# Mutating an antibody Fv against a Vibrio type III secretion protein

The starting design is an antibody Fv whose two chains meet over a loop of its target, a type III secretion system protein from Vibrio. Every structure here is computed, and every binding outcome is inferred from those models rather than measured.

Target sequence: MDLQVLRNVEQLVSLLRLPQTEVAEILEIHQSPYGLRLEVIGERLMLTSWLLEIDSLELDYALKQNQPERFKGLPQRLFIIKNKLFISALCPSQFDARQWFWVCKKQREFLIQLVGGKNVCQ

Starting design: VH: QVQLVQSGAEVKKPGASVKVSCKASGYTFGYESMHWVRQAPGQGLEWMGRILLDDGDTKYAPRLQDRVTMTRDTSTSTVYMELSSLRSEDTAVYYCARKVKPDKMYWGQGTTVTVSS VL: DVVMTQSPLSLPVTLGQPASISCKSSQSLDLSEDISFLNWFQQRPGQSPRRLIYWASNRASGVPDRFSGSGSGTDFTLKISRVEAEDVGVYYCMQNLEGRWTFGQGTRLEIK

In silico complex, binder last:
């Protein structure tokens, strides 16, 4: 792992207020009802967020809500495993810990918004 | 409208098994779960487990996991709950329930299972 | 396992008076400030359960506005502003965290 990437991951762990965690190329964090996976791929970081199982998901709605503007043009991959909705992004190599933290925050906001279904009562 | 129609009442002897069906109708097929809940006479609601309709994955209540099996038949939009090694305390009304959206939940009419010697 | 505890278990009420039912969970049910995995159900005699409230405070479709839910974290309340004769039945809170359901013991509401 590159020393600069290591330092940025350490800073991200601090920003996320995680307990003392040994930094590795793959970190998987469970903070019910959220999950987060950090994976270092070369100089880039893959960020994956998910929610624990909810009773119902509408994938078509989730796909429509995945607009480029929500993530300042950073593509997000959506997928479902065992009724859990995952959102994942491979961040550019120029991103630092603050930008990674922003992506994590936006991923969680997106997942919460989908559960809340702004159009549920329409 | 979505409807959940359950199979009819059953009378069983201790040690037997019962298999209750729940047929869904309407336009709600997707990434959803079907839950089973039972209620013994004069008692509260007890969750038994759920099955995911798309891949058949199950979660069961720990108290029942050794005796309950849930399956589905996607071609008929039907879910099954089987409870084995029946005892008198399994006498109850068995409900299927399905949550379609946060504000939309549907319950079957209930199936009475009586276990008597 | 999440434990759900209701109080009171029996609630005699005079017609037109308010009613309040408490529900406590053994762990937080919150997803966000606006979403908790807490539901309220009504079961009238001889009928299937009917959901009244989802996400702690949101009324389900067709539920009269005299029913309201509140609370967050581990403490939740269902209120009926003015009890009507049709409100007789048993009320359950239910958590649905992680695809598992846990019901409270139920509160039997009766007219004095």
């Amino acid at each position: 792992m590159d020393l600069q990437v290591l330092r940025n991951v350490e800073q991200l762990v601090s920003l996320l207020r995680l307990p003392q965690t040994e930094v590795a190329e793959i970190l998987e964090i469970h903070q019910s009802p959220y999950g987060l996976r950090l994976e270092v791929i070369g100089e880039r970081l893959m960020l994956t967020s998910w929610l624990l199982e909810i009773d119902s998901l509408e994938l078509d709605y989730a796909l429509k809500q995945n607009q480029p503007e929500r993530f300042k043009g950073l593509p997000q991959r959506l997928f479902i495993i065992k009724n859990k909705l995952f959102i994942s992004a491979l961040c550019p190599s120029q991103f630092d810990a603050r930008q990674w933290f922003w992506v994590c925050k936006k991923q969680r906001e997106f997942l919460i918004q989908l559960v809340g279904g702004k159009n549920v009562c329409q | 409208q979505v409807q959940l129609v359950q199979s009819g009442a059953e009378v069983k002897k201790p040690g037997a098994s019962v298999k209750v069906s729940c047929k869904a109708s309407g336009y709600t097929f997707g990434y959803e779960s079907m839950h089973w809940v039972r209620q013994a006479p004069g008692q509260g609601l007890e969750w038994m487990g759920r099955i995911l309709l798309d891949d058949g994955d199950t979660k069961y209540a720990p108290r029942l996991q050794d005796r309950v099996t849930m399956t589905r038949d996607t071609s008929t939009s039907t879910v099954y709950m089987e409870l084995s090694s029946l005892r008198s305390e399994d006498t109850a009304v068995y409900y299927c329930a399905r949550k379609v959206k946060p504000d939309k939940m549907y319950w079957g009419q209930g199936t009475t299972v009586t276990v008597s010697s | 396992d999440v434990v759900m505890t209701q109080s009171p278990l029996s609630l005699p009420v005079t017609l037109g008076q308010p009613a309040s039912i408490s529900c406590k969970s053994s762990q937080s049910l919150d997803l966000s400030e606006d979403i908790s995995f807490l539901n309220w159900f009504q079961q009238r005699p001889g009928q299937s359960p009917r959901r009244l409230i989802y996400w702690a405070s949101n009324r389900a479709s067709g539920v009269p506005d005299r029913f309201s839910g509140s609370g967050s974290g581990t403490d939740f309340t269902l209120k009926i502003s003015r009890v009507e004769a049709e409100d007789v039945g048993v009320y359950y809170c239910m958590q649905n965290l992680e695809g598992r359901w846990t019901f409270g013991q139920g509160t039997r509401l009766e007219i004095k």

Numbering is sequential along each chain. Target Glu53 forms salt bridges with heavy-chain Arg50 and Lys59, while target Asp55 hydrogen bonds to heavy-chain His35 and light-chain Asn96 and Trp101. On one side of this acidic loop, light-chain Leu31 sits in a hydrophobic patch of target Pro33, Tyr34, Leu51, Ile112 and Val115. On the other, CDR-H2 reaches target Lys82 and Asn83.

Each candidate is built on, and compared with, the best design so far, which we call the parent sequence.

## Candidate 1: heavy-chain E32Q + light-chain D30K

Both acids lie at the rim, heavy-chain Glu32 grazing target Asp55 and Asn83, and light-chain Asp30 grazing target Pro33. Carrying these mutations, the binder is predicted to attach more firmly, and both enter the parent sequence.

The new side chains make the same marginal contacts, which don't explain the gain. Shedding negative charge near an acidic loop may help, but neither mutation can be credited alone.

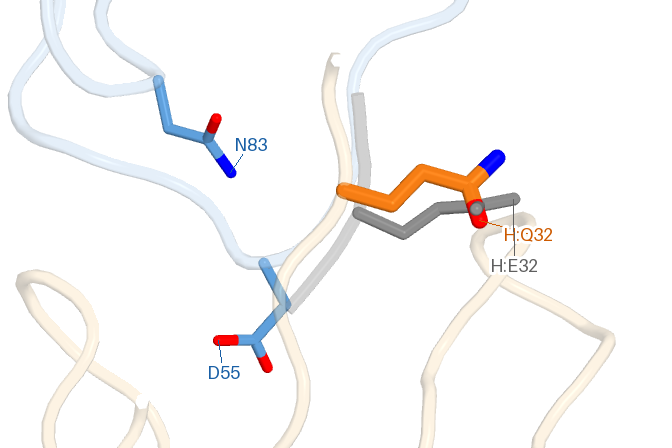
Heavy-chain E32Q near target Asp55 and Asn83, with the old side chain gray, the new one orange and target residues blue. In every panel, a dashed line is a polar contact in that particular model; a bond that most other predictions lack is treated as absent in the text.

## Candidate 2: heavy-chain K99R + light-chain L31S

Heavy-chain Lys99, in CDR-H3, rests against target Asp55. Light-chain Leu31, in CDR-L1, contacts target Pro33, Tyr34 and Val115, with a backbone hydrogen bond to that tyrosine. Computed against the parent sequence, the pair is strongly negative for binding.

No reliable binding mode emerges. Arginine keeps the charge, whereas serine gives up a hydrophobic side chain, making the light-chain mutation the likelier cause.

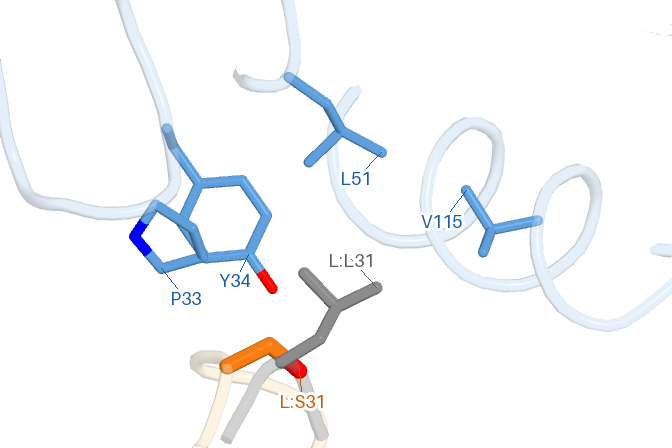
Light-chain L31S laid onto the earlier design's pose, with target Pro33, Tyr34, Leu51 and Val115.

## Candidate 3: heavy-chain K101Q + light-chain L31N

Heavy-chain Lys101 only brushes target Ser56 and Glu58, while light-chain Leu31 occupies the hydrophobic patch. With both changed to amides, the binder's predicted hold loosens greatly.

The complex cannot be modelled with confidence. Asparagine is near leucine in size, so its polarity is a plausible problem, though losing a lysine near an acid could contribute.

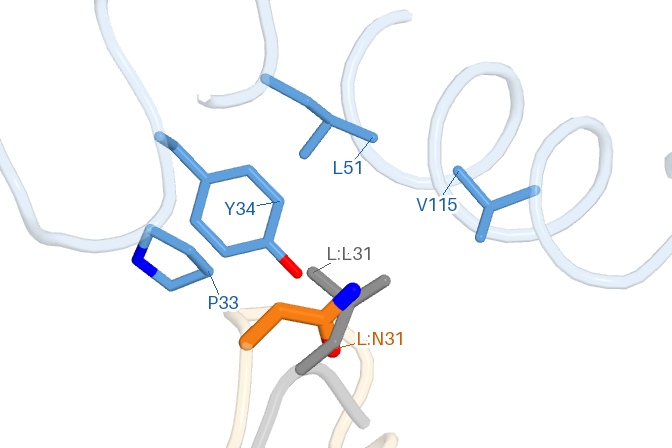
Light-chain L31N laid onto the earlier design's pose, with target Pro33, Tyr34, Leu51 and Val115.

## Candidate 4: heavy-chain S33K + light-chain W101H

Both positions hydrogen bond to target Asp55, heavy-chain Ser33 reaching its backbone from CDR-H1 and light-chain Trp101 approaching from CDR-L3. The binder bearing this pair is expected to engage less tightly than the parent sequence.

Yet the contacts look attractive. Heavy-chain Lys33 forms a salt bridge with target Glu53 and bonds to the backbone of target Ile54. Light-chain His101 keeps the bond to target Asp55, which gains a salt bridge from heavy-chain Lys99. The cost may lie in desolvating a lysine or shrinking the aromatic ring.

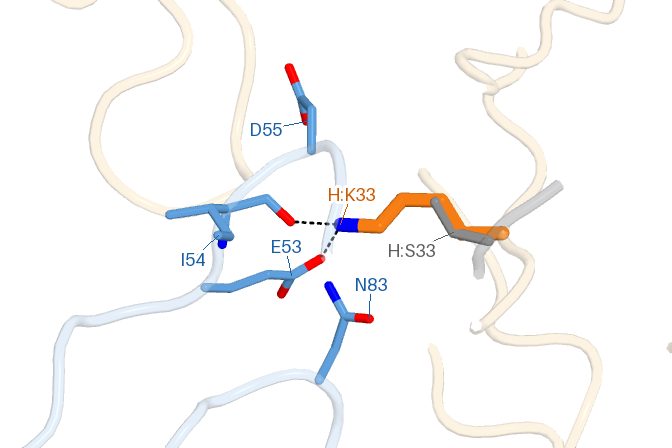
Heavy-chain S33K with target Glu53, Ile54, Asp55 and Asn83.

## Candidate 5: light-chain L31Y + E98K

Light-chain Leu31 fills the hydrophobic patch, and Glu98, in CDR-L3, leans on target Leu52. On this prediction, the pair would make binding much weaker.

There is no trustworthy pose to inspect. Tyrosine may be too bulky for leucine's place, but its effect cannot be separated from the charge reversal.

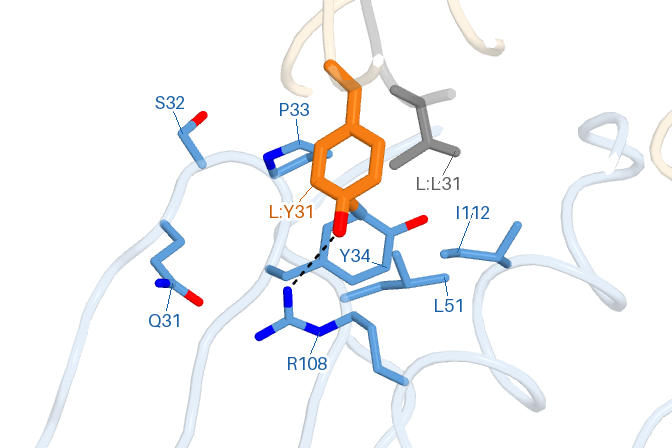
Light-chain L31Y with target residues including Pro33, Tyr34, Leu51 and Ile112.

## Candidate 6: light-chain E98N

Light-chain Glu98 lies against target Leu52, one residue from the acidic target Glu53. Carrying asparagine here, the binder is predicted to attach more firmly, and the mutation is kept.

Light-chain Asn98 retains the leucine contact and adds a hydrogen bond to the backbone of target Glu53. Elsewhere, heavy-chain Asp55 gains a salt bridge with target Lys82 and light-chain Leu31 contacts target Leu51, while heavy-chain His35 loses its bond to target Asp55. The likely benefit is exchanging an acid beside an acidic loop for a neutral hydrogen bond donor.

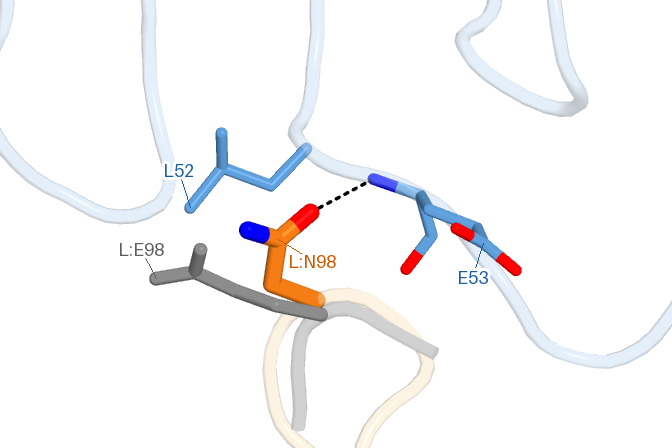
Light-chain E98N with target Leu52 and Glu53.

## Candidate 7: heavy-chain S33K + light-chain N96H

Heavy-chain Ser33 bonds to the backbone of target Asp55, and light-chain Asn96 bonds to the same residue. Computed against the parent sequence, the outcome is negative for binding.

The lysine again reaches target Glu53 and Ile54, and light-chain His96 both bonds to and presses against target Asp55. Heavy-chain Tyr31 trades target Leu59 for Asn83. Two losses sharing S33K suggest that lysine fits poorly here despite its salt bridge, although neither isolates it.

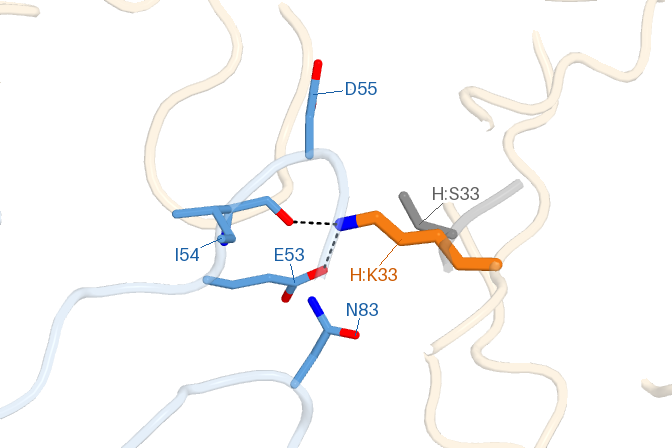
Heavy-chain S33K beside target Glu53, Ile54, Asp55 and Asn83.

## Candidate 8: heavy-chain D57Y + light-chain N98H

Heavy-chain Asp57, in CDR-H2, forms a salt bridge with target Lys82, while light-chain Asn98 holds target Leu52 and the Glu53 backbone. With these mutations, the modelled hold loosens sharply.

The Fv has no dependable placement. Tyrosine cannot keep the salt bridge, and histidine may not reproduce asparagine's bonding geometry, so either could be responsible.

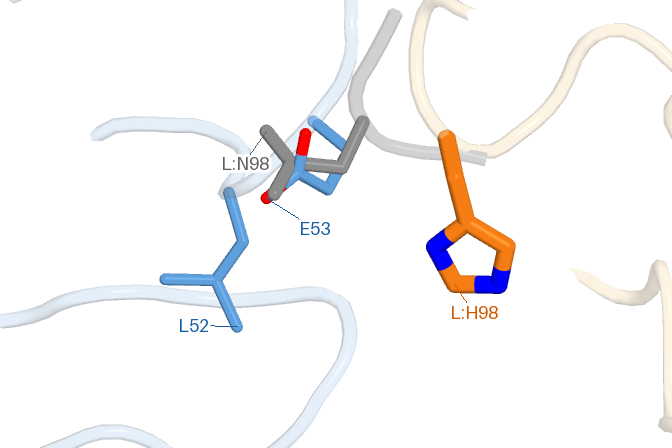
Light-chain N98H with target Leu52 and Glu53.

## Candidate 9: heavy-chain Y31G + D57T

Heavy-chain Tyr31 lies on target Leu59 and Ile80 and makes a main-chain hydrogen bond with target Leu57. Heavy-chain Asp57 pairs with target Lys82. The binder bearing both mutations is predicted to engage less tightly than the parent sequence.

Glycine merely skims target Ser56 and Asn83, and threonine offers target Lys82 a hydrogen bond in place of a salt bridge. Lost hydrophobic contact and lost charge pairing are both plausible costs.

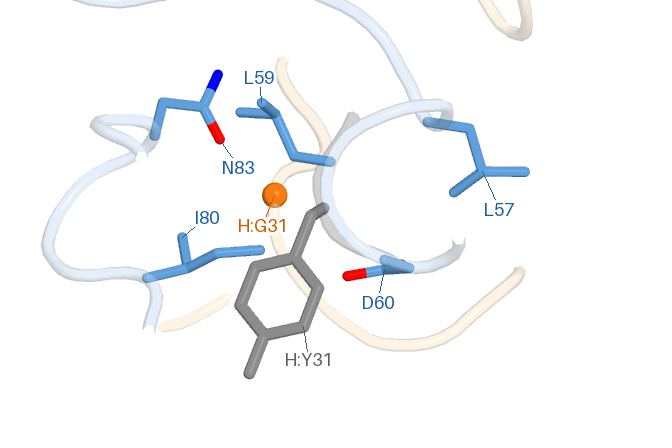
Heavy-chain Y31G with target Leu57, Leu59, Asp60, Ile80 and Asn83.

## Candidate 10: heavy-chain S33Y + K99Y

Heavy-chain Ser33 and Lys99 both meet target Asp55, by a hydrogen bond and by packing respectively. On this prediction, two tyrosines would make binding weaker.

Both rings find partners: heavy-chain Tyr33 touches target Glu53, Asp55 and Asn83, and heavy-chain Tyr99 touches target Asp55 and Ser56. However, target Lys82 loses its contacts with heavy-chain Leu52 and Asp55, and the main-chain bond to target Leu57 goes. The added bulk may displace neighboring loops, and a positive charge beside the acidic loop is gone too.

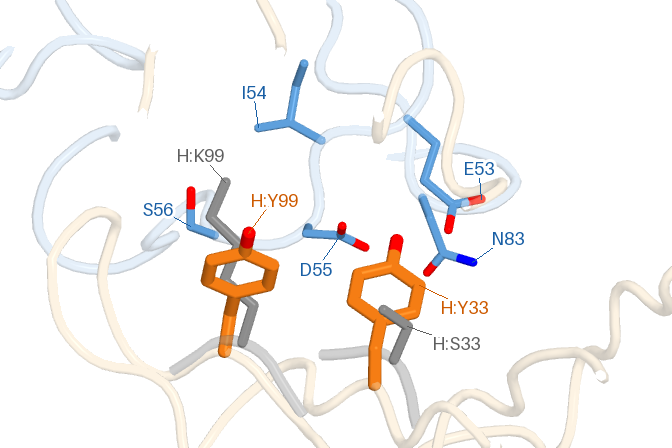
Heavy-chain S33Y + K99Y with target Glu53, Ile54, Asp55, Ser56 and Asn83.

## Candidate 11: light-chain S32W + N98Y

Light-chain Ser32 sits against target Ile112 on a helix, and light-chain Asn98 bonds to the backbone of target Glu53. Carrying aromatics at both sites, the binder is expected to attach far less firmly.

The docking is too uncertain to read contacts from. One or both positions probably lack room for a large ring.

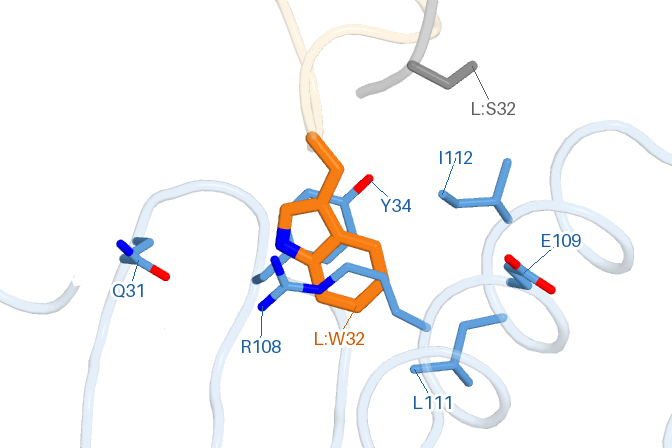
Light-chain S32W laid onto the earlier design's pose, with target residues including Tyr34, Arg108 and Ile112.

## Candidate 12: light-chain K30Y

Light-chain Lys30 makes only glancing contact with target Pro33. Computed against the parent sequence, tyrosine is about flat for binding, so lysine stays.

The ring is just as peripheral. This suggests that positive charge here is dispensable, and that any benefit from D30K in candidate 1 has more to do with removing the acid.

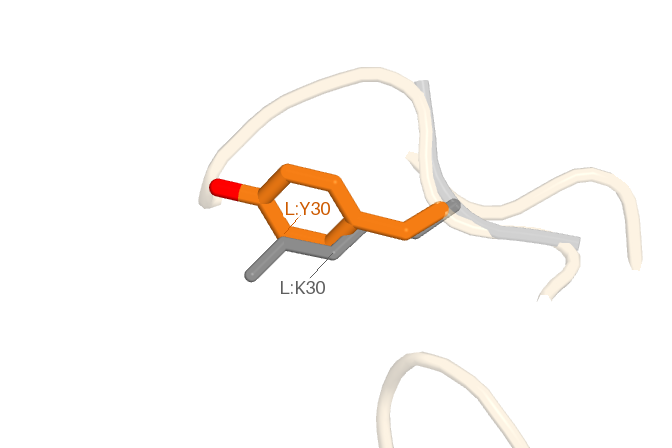
Light-chain K30Y, with no target residue close enough to be drawn.

## Candidate 13: heavy-chain S33A + light-chain N98E

Both residues bond to the target backbone, heavy-chain Ser33 at Asp55 and light-chain Asn98 at Glu53. With this pair, the predicted hold loosens greatly.

Alanine makes no consistent contact, and glutamate keeps only its packing against target Leu52. Also lost are the main-chain bond to target Leu57, one salt bridge to target Lys82 and the contact of light-chain Ser32 with target Ile112. Reversing candidate 6 probably accounts for part of the drop, while alanine's share is unknown.

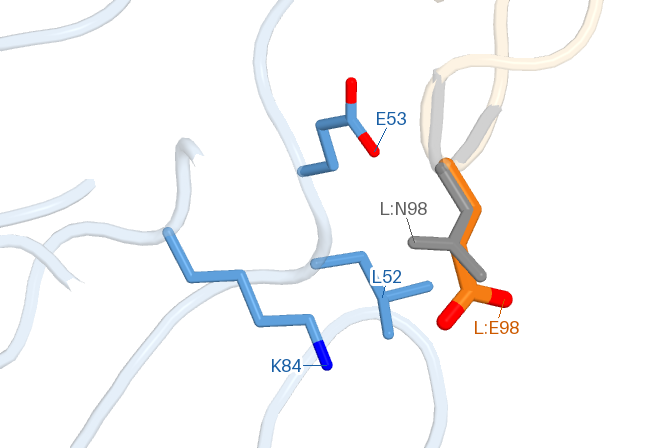
Light-chain N98E with target Leu52, Glu53 and Lys84.

## Candidate 14: heavy-chain D54K + light-chain G99N

Heavy-chain Asp54, in CDR-H2, has no lasting target contact, and light-chain Gly99, in CDR-L3, just grazes target Glu53 and Asp55. The binder bearing this pair is predicted to engage more tightly, and it becomes the parent sequence.

Light-chain Asn99 lies along target Glu53, Ile54 and Asp55, adding a main-chain hydrogen bond and a further bond to that glutamate. Light-chain Leu97 now reaches target Leu52. Meanwhile, heavy-chain Tyr31 and Ser33 lose their bonds to the target backbone, and heavy-chain Leu52 leaves target Lys82. The contacts point to the asparagine, but heavy-chain Lys54, still without a stable partner, could help electrostatically.

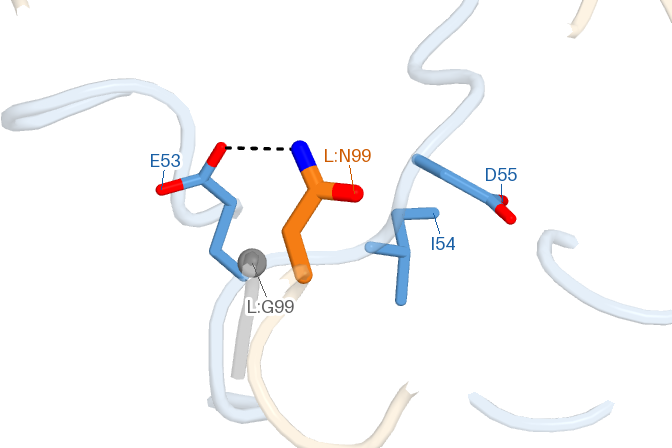
Light-chain G99N with target Glu53, Ile54 and Asp55.

## Candidate 15: light-chain I35Y + N99Y

Light-chain Ile35 rests on target Val115, and light-chain Asn99 is bonded to the acidic loop. On this prediction, tyrosines at both would make binding much weaker.

Light-chain Tyr35 contacts target Ile112 instead, and light-chain Tyr99 touches target Glu53 without hydrogen bonding. Heavy-chain Lys59 loses its salt bridge to that glutamate, and light-chain Leu97 leaves target Leu52. The rings seem to spoil the close fit around the loop.

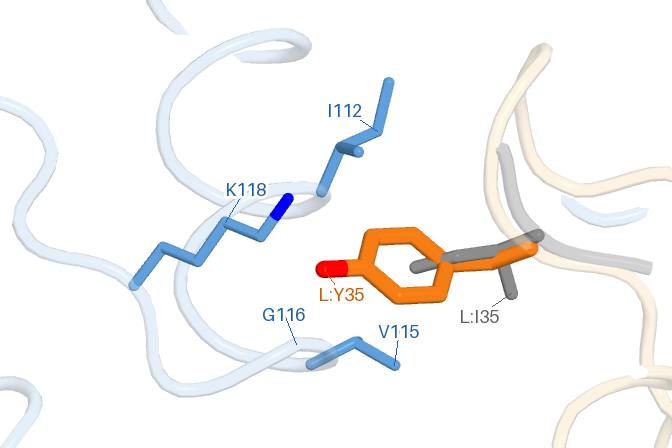
Light-chain I35Y with target Ile112, Val115, Gly116 and Lys118.

## Candidate 16: light-chain L31Q

Light-chain Leu31 now contacts target Pro33, Tyr34, Leu51, Ile112 and Val115. Carrying glutamine here, the binder is predicted to attach far less firmly.

No convincing complex forms in the model, and this time a single mutation is responsible. A polar amide presumably suits the hydrophobic patch poorly, which strengthens the suspicion that losing leucine also hurts candidates 2, 3 and 5.

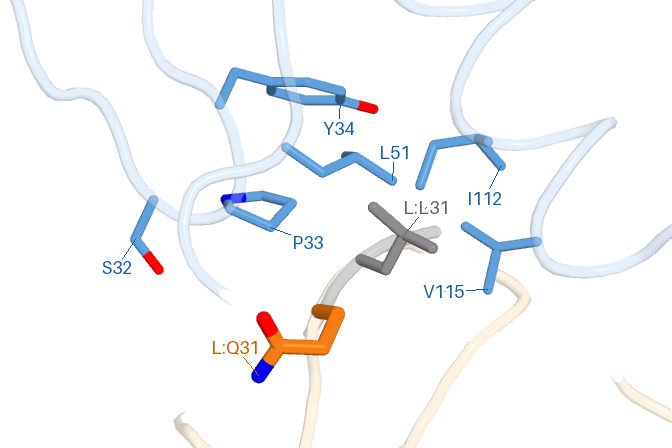
Light-chain L31Q with target Ser32, Pro33, Tyr34, Leu51, Ile112 and Val115.

## Candidate 17: heavy-chain S33H + light-chain S32Y

Heavy-chain Ser33 now only brushes target Asp55, while light-chain Ser32 remains against target Ile112. Computed against the parent sequence, the pair is strongly negative for binding.

The pose is unresolved, so contacts offer no explanation. Crowding where a ring replaces either serine is a reasonable guess.

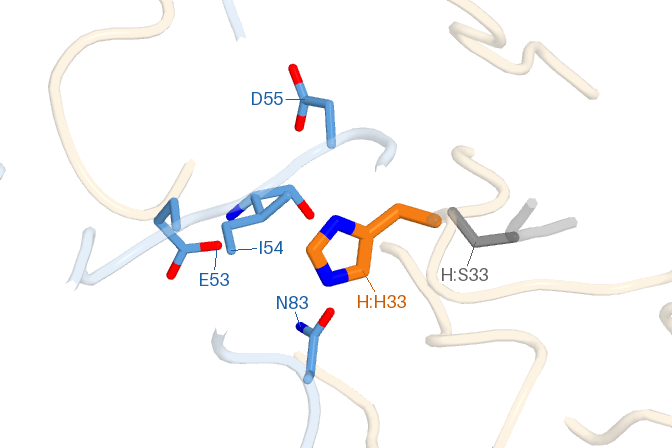
Heavy-chain S33H with target Glu53, Ile54, Asp55 and Asn83.

## The final design and what the target wants

The best design is candidate 14, predicted to bind far better than the start, with a confidently modelled interface. It carries heavy-chain E32Q + D54K and light-chain D30K + E98N + G99N.

Final design: VH: QVQLVQSGAEVKKPGASVKVSCKASGYTFGYQSMHWVRQAPGQGLEWMGRILLKDGDTKYAPRLQDRVTMTRDTSTSTVYMELSSLRSEDTAVYYCARKVKPDKMYWGQGTTVTVSS VL: DVVMTQSPLSLPVTLGQPASISCKSSQSLKLSEDISFLNWFQQRPGQSPRRLIYWASNRASGVPDRFSGSGSGTDFTLKISRVEAEDVGVYYCMQNLNNRWTFGQGTRLEIK

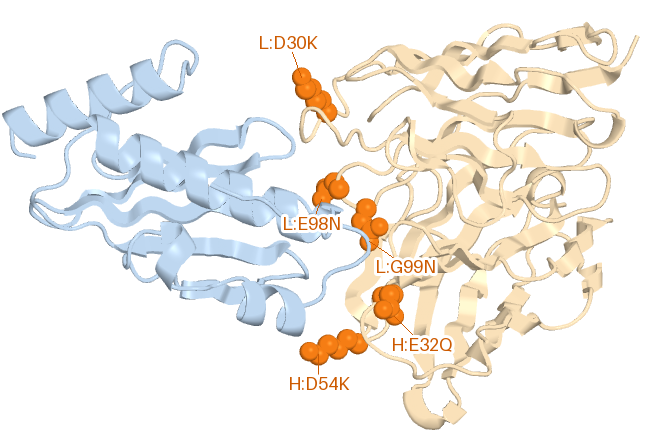
The final complex, with the target pale blue, the binder pale orange and side chains that differ from the start as orange spheres.

The predictions favor a hydrophobic anchor beside a closely fitted polar grip. Light-chain Leu31 is the anchor, in the patch around target Pro33, Tyr34 and Ile112, supported by light-chain Ile35, Phe37 and Trp55. Every candidate that replaces it fares far worse.

Along target Leu52 to Asp55, they favor compact, neutral hydrogen bonders, as in light-chain Asn98 and Asn99. Basic residues complete the grip, with heavy-chain Arg50 and Lys59 paired to target Glu53 and heavy-chain Lys99 against target Asp55. Every improvement removes at least one acid from the binder, although both candidates that remove heavy-chain Asp57, then paired with target Lys82, fare worse.

They argue against glutamate at light-chain 98 and, on the weaker evidence of paired mutations, against rings at light-chain 32, 35, 98 and 99 or replacing serine at heavy-chain 33. Extra contacts alone are a poor guide, since even new salt bridges to the acidic loop can accompany weaker predicted binding.